# Designing a minibinder for a stress response protein-like protein

The target is a stress response protein-like protein, or possibly one domain of it.

Target sequence: MKVLLGIGGSDDSIRALEKTVERAANAGDDLTVAIVDNPAVERSHEDIESKVEEVLDERGVDAAVRHLDGDPGSALVDLAENEGFEQLVLGGGETSPMGKIQIGNIAEFVLLNSHVTVTLVR

Starting binder: MLTRDEAIEKLFRAIKKIKPNAELYESDSGNLFVSADGVFLPANSSVGRALEIIANGSSDIDIEEAKEILRGYLKKVFKLSDEQIDEILRELQ

A model of the two together, with the target as the first chain:
Amino acid sequence: MKVLLGIGGSDDSIRALEKTVERAANAGDDLTVAIVDNPAVERSHEDIESKVEEVLDERGVDAAVRHLDGDPGSALVDLAENEGFEQLVLGGGETSPMGKIQIGNIAEFVLLNSHVTVTLVR
Amino acid sequence: MLTRDEAIEKLFRAIKKIKPNAELYESDSGNLFVSADGVFLPANSSVGRALEIIANGSSDIDIEEAKEILRGYLKKVFKLSDEQIDEILRELQ
């Protein structure tokens, strides 16, 4: 499967990275990791990339790493559609105390503006 | 006449009968999204319009085209059979 993983460097995104890399190793996915801007995170793209490479090396997975500028939702949709990704993976999706399941702004943007299949990894 | 949100809720209930692990998500903006096992049905304009046409009973030609659009997404995203999708479509009408 041709899989795009979008990460901004939060703990949720690093957890999603670990799970997605493990799936790619087991399933033989064609994985691309896209590092996007997240103003809530103070990690640089370089620091995030170093973490990505560490996780990839630990699992023996070869994956392309991309750096996307600008609005994360728009950049991910453009990349996924223009390069024919079958799935876009994002981290997050917390259940609120009121039982309502929350969805993040990036995932919402993609779901409203693209045909690409979105998977949230918690 | 059902709103988009009411049509999405109706779709969710129909899917839930077939996939008990279906979930309904809400954004801070109040938009609703249907998932199963972490995989989401897109809510782009094509899917939204198709759903509104089916739920609100438009003309025969428009309804059949809308059903085929929604069927395509339900197959791809949730791996449903044509028989399961027929049941969902029937319940939406």
């Amino acid at each position: 499967m041709k899989v795009l993983l979008g990460i901004g460097g939060s703990d949720d995104s690093i957890r999603a990275l670990e799970k997605t890399v493990e799936r790619a190793a087991n399933a033989g996915d064609d994985l691309t990791v896209a590092i996007v801007d997240n103003p809530a995170v103070e990690r640089s793209h370089e620091d995030i990339e170093s973490k990505v490479e560490e996780v990839l090396d630990e699992r023996g997975v070869d994956a392309a790493v991309r750096h996307l500028d600008g609005d994360p939702g728009s950049a991910l949709v453009d990349l996924a559609e223009n390069e024919g990704f079958e799935q876009l993976v994002l981290g997050g999706g917390e259940t609120s105390p009121m039982g309502k399941i929350q969805i993040g702004n990036i995932a919402e943007f993609v779901l409203l503006n693209s045909h690409v299949t979105v998977t949230l990894v918690r | 006449m059902l709103t988009r949100d009411e049509a999405i809720e109706k779709l969710f209930r129909a899917i839930k009968k077939i996939k008990p692990n279906a979930e309904l998500y809400e954004s801070d903006s109040g938009n609703l999204f249907v998932s199963a096992d972490g995989v989401f049905l897109p809510a782009n304009s094509s899917v939204g319009r198709a759903l509104e046409i089916i739920a609100n009973g438009s003309s025969d030609i428009d309804i059949e085209e809308a059903k085929e659009i929604l069927r395509g997404y339900l197959k791809k995203v949730f791996k449903l059979s044509d028989e399961q999708i027929d049941e969902i479509l029937r319940e939406l009408q």

All structures and binding outcomes here are predicted by computation, not measured.

## Glu26 to Gln, Asn31 to Ser, Ala43 to Gly

This candidate's predicted binding is weaker than that of the starting binder, which remains the running best. In the binder's first strand, Gln26 gains a backbone hydrogen bond to target Ile103 but, being uncharged, loses glutamate's salt bridge to target Lys100. Ser31 still hydrogen-bonds to target Glu108, and Gly43 keeps its backbone bond to target Leu111. The lost charge pair or glycine's flexibility could be responsible.

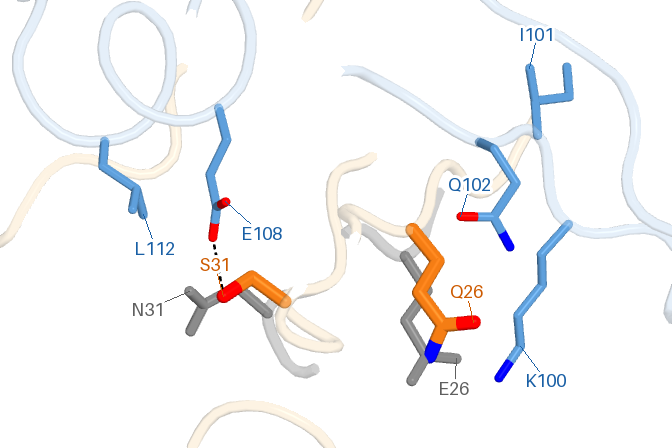
Glu26 to Gln and Asn31 to Ser near target Lys100, Ile101 and Glu108, with old side chains gray, new ones orange and target residues blue. These views use one predicted model apiece and draw its polar contacts as dashes; the discussion ignores those that don't recur across predictions.

## Tyr25 to Arg, Phe33 to Trp

The computed outcome is strongly negative, and no reliable bound arrangement emerges. In the running best, these strand residues cover a hydrophobic patch: Tyr25 lies against target Ile101 and Ile103, and Phe33 against target Ile103, Glu108, Leu111 and Leu112. Arginine brings charge to that patch and tryptophan extra bulk, either of which might disrupt it.

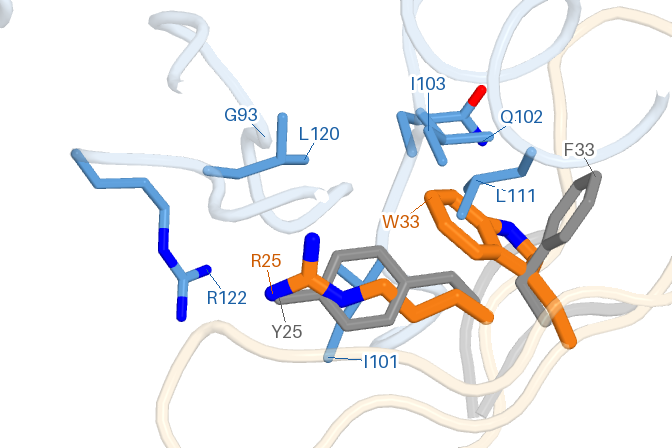
Phe33 to Trp and Tyr25 to Arg, laid onto the earlier pose, near target Ile101, Ile103 and Leu111.

## Val39 to Thr, Lys76 to Arg

The prediction is better binding, and this candidate becomes the running best. Val39, in a binder loop, only grazes the target; threonine has a similar shape, plus a hydroxyl that hydrogen-bonds to target Thr119. In the binder's third helix, Arg76 keeps lysine's bond to the backbone of target His115 and also bonds to target Thr117. Both changes supply partners for target hydroxyls, and either may account for the gain.

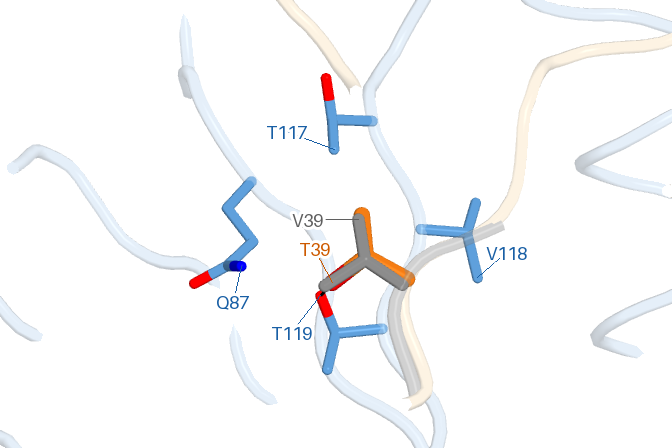
Val39 to Thr beside target Thr117, Val118 and Thr119.

## Ala43 to Met, Gln84 to Glu

Predicted affinity stays about the same, and neither change is kept. Binder position 43 holds target Leu111 through its backbone, which methionine does just as alanine does. Position 84, in the fourth helix, has no lasting target contact in either form.

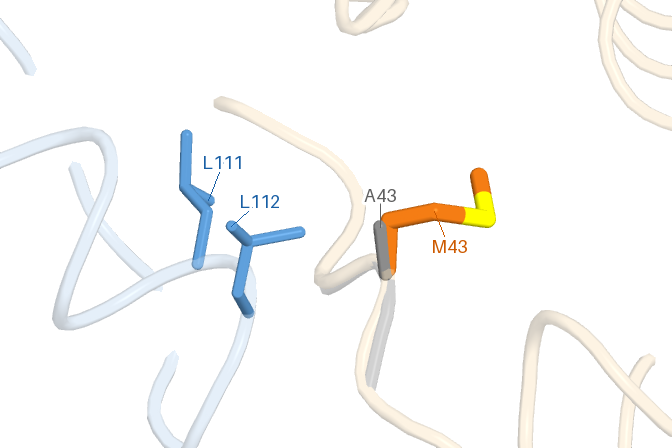
Ala43 to Met beside target Leu111 and Leu112.

## Ser29 to His, Phe40 to Val, Tyr73 to Arg

The modelled effect on binding is a large reduction. His29, in a binder loop, gains a hydrogen bond to target Glu108. Val40 keeps phenylalanine's packing on target Leu111 and Leu120 but falls short of target Ile103. In the third helix, Arg73 hydrogen-bonds to target His115, where tyrosine offered a ring to pack against. Nearby, binder Pro42 loses target His115 and binder Asn44 its bond to target Ser114, suggesting that this target loop is less well held.

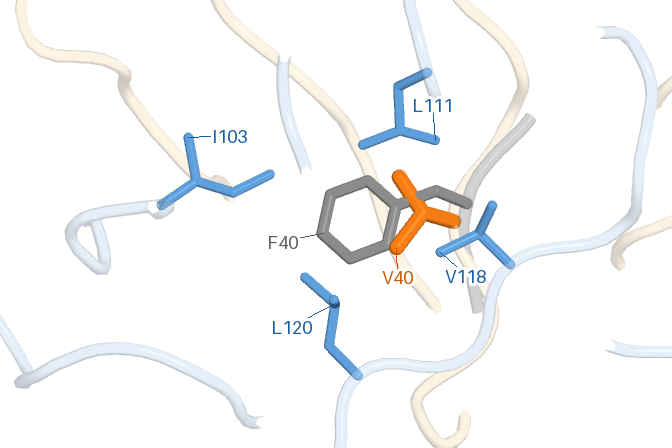
Phe40 to Val among target Ile103, Leu111, Val118 and Leu120.

## Glu26 to Gln, Gly38 to Trp, Asn44 to Met

These changes leave a much weaker predicted binder. Glu26 only brushes target Lys100 in the running best, and Gln26 makes no stable contact. Trp38 retains glycine's backbone bond to target Leu120 and adds packing on target Ile101, Leu120 and Arg122. Met44 rests on target Leu112 but gives up asparagine's bonds to the backbones of target Leu111 and Ser114. Those losses, or strain from replacing a loop glycine, may outweigh the added packing.

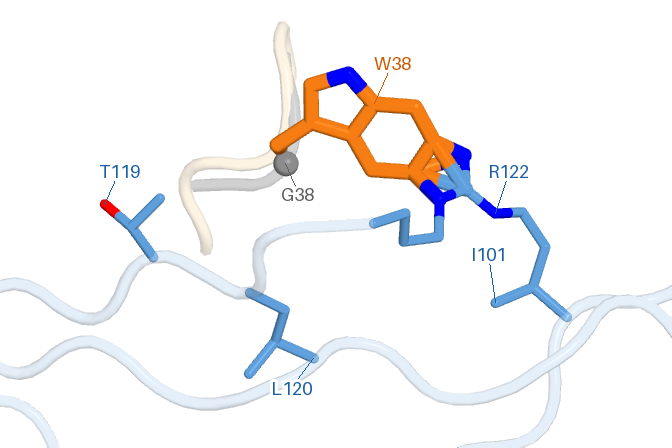
Gly38 to Trp near target Ile101, Leu120 and Arg122.

## Ser29 to His, Phe40 to Val

The predicted interface is about as good as that of the running best, which stands. His29 again bonds to target Glu108, and Val40 again loses target Ile103 while keeping its other contacts. This pair differs from the earlier three-change candidate only in retaining binder Tyr73, so Tyr73 to Arg explains that drop, at least in this combination. The ring against target His115 appears more valuable than a hydrogen bond to it.

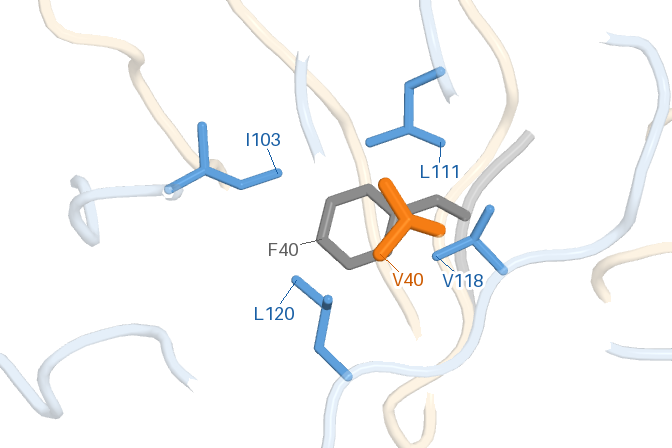
Phe40 to Val with target Ile103, Leu111, Val118 and Leu120.

## Phe33 to Ala, Phe40 to Ala, Ala43 to Asp

The computed result is far worse, with no dependable placement on the target. Both binder phenylalanines normally cover target Ile103 and Leu111, and alanine's methyl group can fill little of that space. Asp43 also puts a charge near target Leu111. Lost hydrophobic packing is a plausible cause, though no change is tested alone.

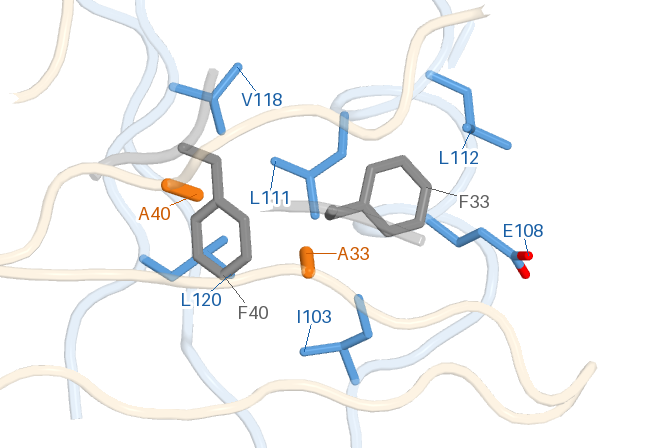
Phe40 to Ala and Phe33 to Ala near target Ile103, Leu111, Leu112 and Leu120.

## Tyr25 to Trp, Phe40 to Asp, Leu41 to Asp

The forecast is much poorer binding, and the complex cannot be modelled with confidence. Trp25 enlarges the ring beside target Ile101 and Ile103. Asp40 places a carboxylate where phenylalanine meets target Leu111 and Leu120, and burying charge there is probably costly. Leu41 hardly reaches the target, so Asp41 may act through the binder's own loop.

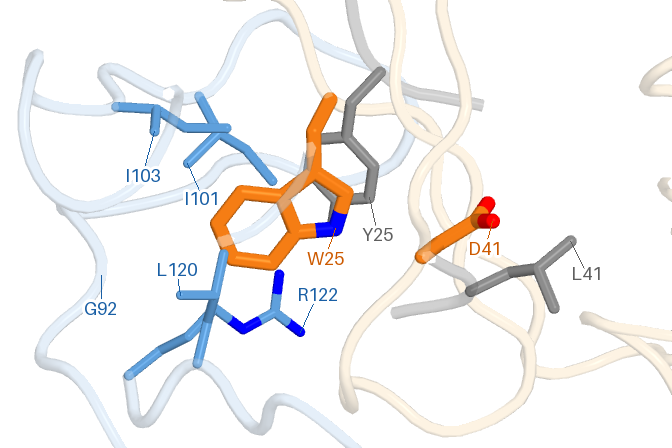
Tyr25 to Trp and Leu41 to Asp with target Ile101, Ile103 and Leu120.

## Phe33 to Tyr, Phe40 to Ile

Predicted affinity falls sharply. Tyr33 hydrogen-bonds to target Glu108 but loses target Leu112, while Ile40 loses target Ile103. Binder Ala43 and Asn44 also release their backbone bonds to target Leu111. Ile40 makes the same contacts as the tolerated Val40, so suspicion falls on the new hydroxyl at 33, although isoleucine's shape could contribute.

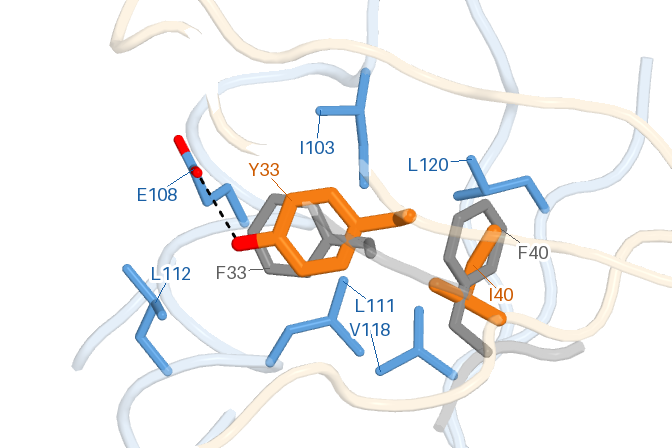
Phe33 to Tyr and Phe40 to Ile near target Ile103, Glu108, Leu111 and Leu112.

## Glu23 to Asp, Phe33 to Glu, Thr39 to Ser

The computed effect is a severe loss of binding, with no convincing complex. Asp23 shortens a strand side chain that lies against target Ile101, and Ser39 removes a methyl from the residue bonded to target Thr119. Glu33 seems the harshest change, putting negative charge against target Leu111 and Leu112 and beside the like-charged target Glu108.

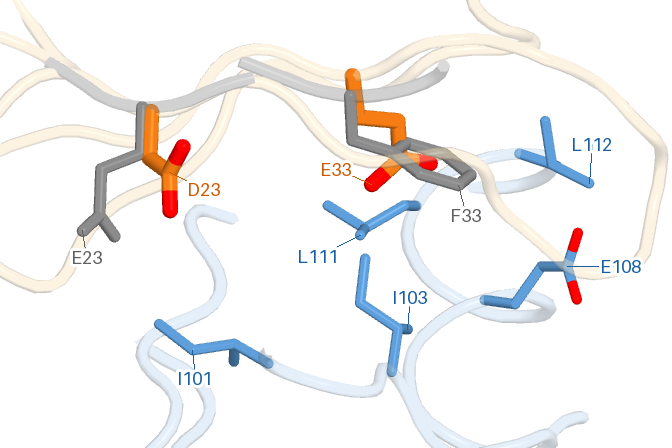
Phe33 to Glu and Glu23 to Asp, laid onto the earlier pose, near target Ile101, Glu108 and Leu112.

## Ser27 to Lys, Gly38 to Ser, Tyr73 to His

This candidate is expected to bind far more weakly. In the first strand, Lys27 trades serine's hydrogen bond to target Glu108 for one to target Asn105, and stretches across target Ile103 and Gly104. Ser38 keeps the backbone bond to target Leu120. The smaller His73 ring scarcely meets target His115, which fits the earlier evidence for Tyr73, though all three changes may contribute.

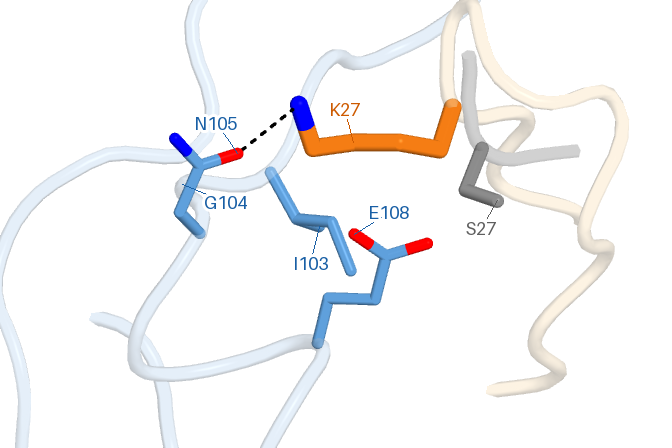
Ser27 to Lys beside target Ile103, Gly104, Asn105 and Glu108.

## Gly38 to Val, Pro42 to Ala

Modelled binding is much worse than for the running best, and the binder finds no well-defined position. Gly38 normally bonds through its backbone to target Leu120, and Pro42 leans on target His115. Branched valine restricts the conformations open to glycine, while alanine removes proline's rigidity. Either could distort the binder loop that runs along the target's strand.

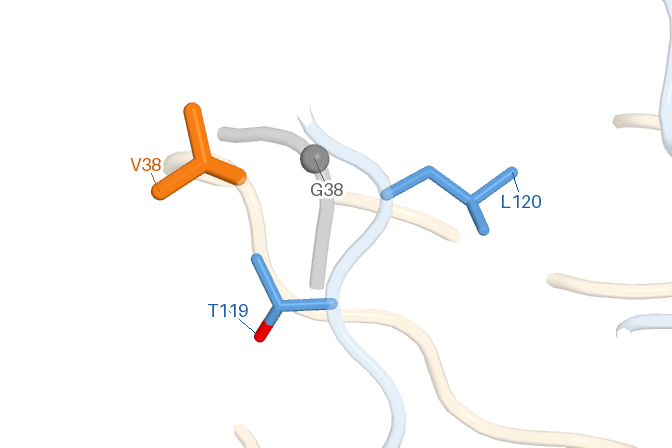
Gly38 to Val, laid onto the earlier pose, beside target Thr119 and Leu120.

## Ser29 to Asn, Arg49 to Asn

The computed outcome is essentially flat, so the running best is unchanged. Asn29 packs against and hydrogen-bonds to target Glu108, which serine only skims. As with His29, the bond brings no evident benefit, perhaps because binder Ser27 and Asn31 already serve that carboxylate. Position 49, in the second helix, makes no sustained target contact before or after.

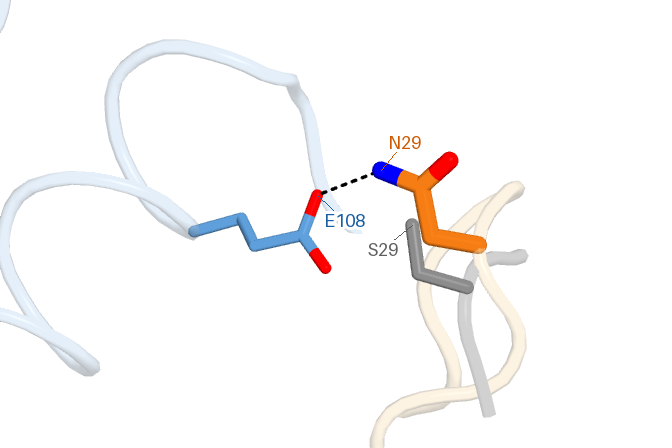
Ser29 to Asn beside target Glu108.

## Phe40 to Val, Ala43 to Met, Val77 to Asp

The prediction is stronger binding, and all three changes enter the running best. In the third helix, Asp77 keeps valine's packing on target Thr117 and adds a hydrogen bond. Val40 and Met43 behave as before. Elsewhere, binder Leu24 and Leu32 gain contact with target Lys100, while Pro42 loses target His115 and Asn44 its backbone bond to target Leu111. Val40 and Met43 each appeared in neutral candidates, making Asp77 the likeliest source of the gain, though it is not isolated.

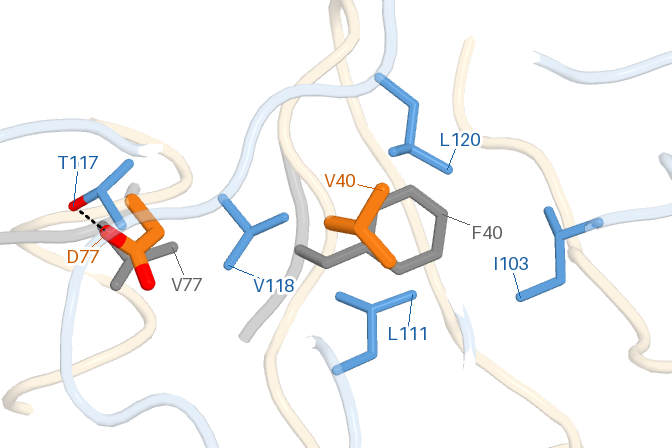
Phe40 to Val and Val77 to Asp with target Leu111, Thr117 and Leu120.

## Tyr25 to Phe, Met43 to Ile, Asp77 to Ser

Predicted affinity drops steeply, and the changes are discarded. Phe25 loses the contact that tyrosine now makes with target Leu120, and the shorter Ser77 loses the bond to target Thr117. Ile43 keeps its backbone bond to target Leu111. The binder's first strand also loses backbone bonds to target Ile101 and Ile103, so the interface may loosen at both ends.

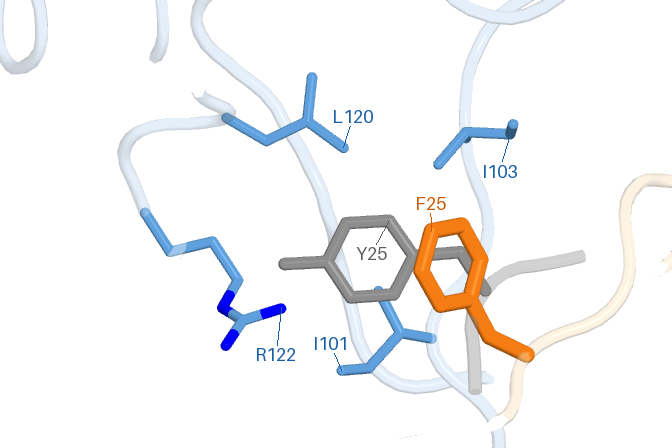
Tyr25 to Phe near target Ile101, Ile103, Leu120 and Arg122.

## What this target wants from a binder

The best design carries Val39 to Thr, Phe40 to Val, Ala43 to Met, Lys76 to Arg and Val77 to Asp. It is predicted to bind far better than the start, with a confidently modelled interface.

Final binder: MLTRDEAIEKLFRAIKKIKPNAELYESDSGNLFVSADGTVLPMNSSVGRALEIIANGSSDIDIEEAKEILRGYLKRDFKLSDEQIDEILRELQ

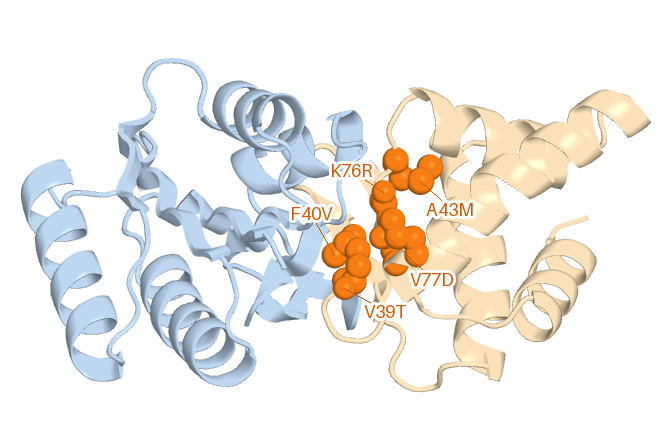
The final complex, with the target pale blue, the binder pale orange and side chains that differ from the start as orange spheres.

The predictions favor a binder that pairs its backbone with the target's strands, through binder Leu24 and Glu26 at target Ile101 and Ile103, and binder Gly38 and Val40 at target Leu120 and Val118. Binder Tyr25, Phe33 and a hydrophobic residue at 40, Phe or Val, cover the nonpolar patch formed by target Ile101, Ile103, Leu111, Leu112 and Leu120.

Around that patch, they favor polar partners: binder Ser27 and Asn31 for target Glu108, Asn44 for the backbone of target Ser114, Thr39 for target Thr119, and Arg76 and Asp77 for target Thr117. Binder Tyr73 is worth keeping near target His115, whereas positions 29, 49 and 84 appear tolerant, and 43 accepts Ala or Met.

They disfavor charge on the hydrophobic patch and replacement of binder Tyr25, Phe33 or Gly38, although that evidence comes from combined changes. An extra hydrogen bond is no guarantee of better predicted binding, especially when it comes at the expense of existing packing.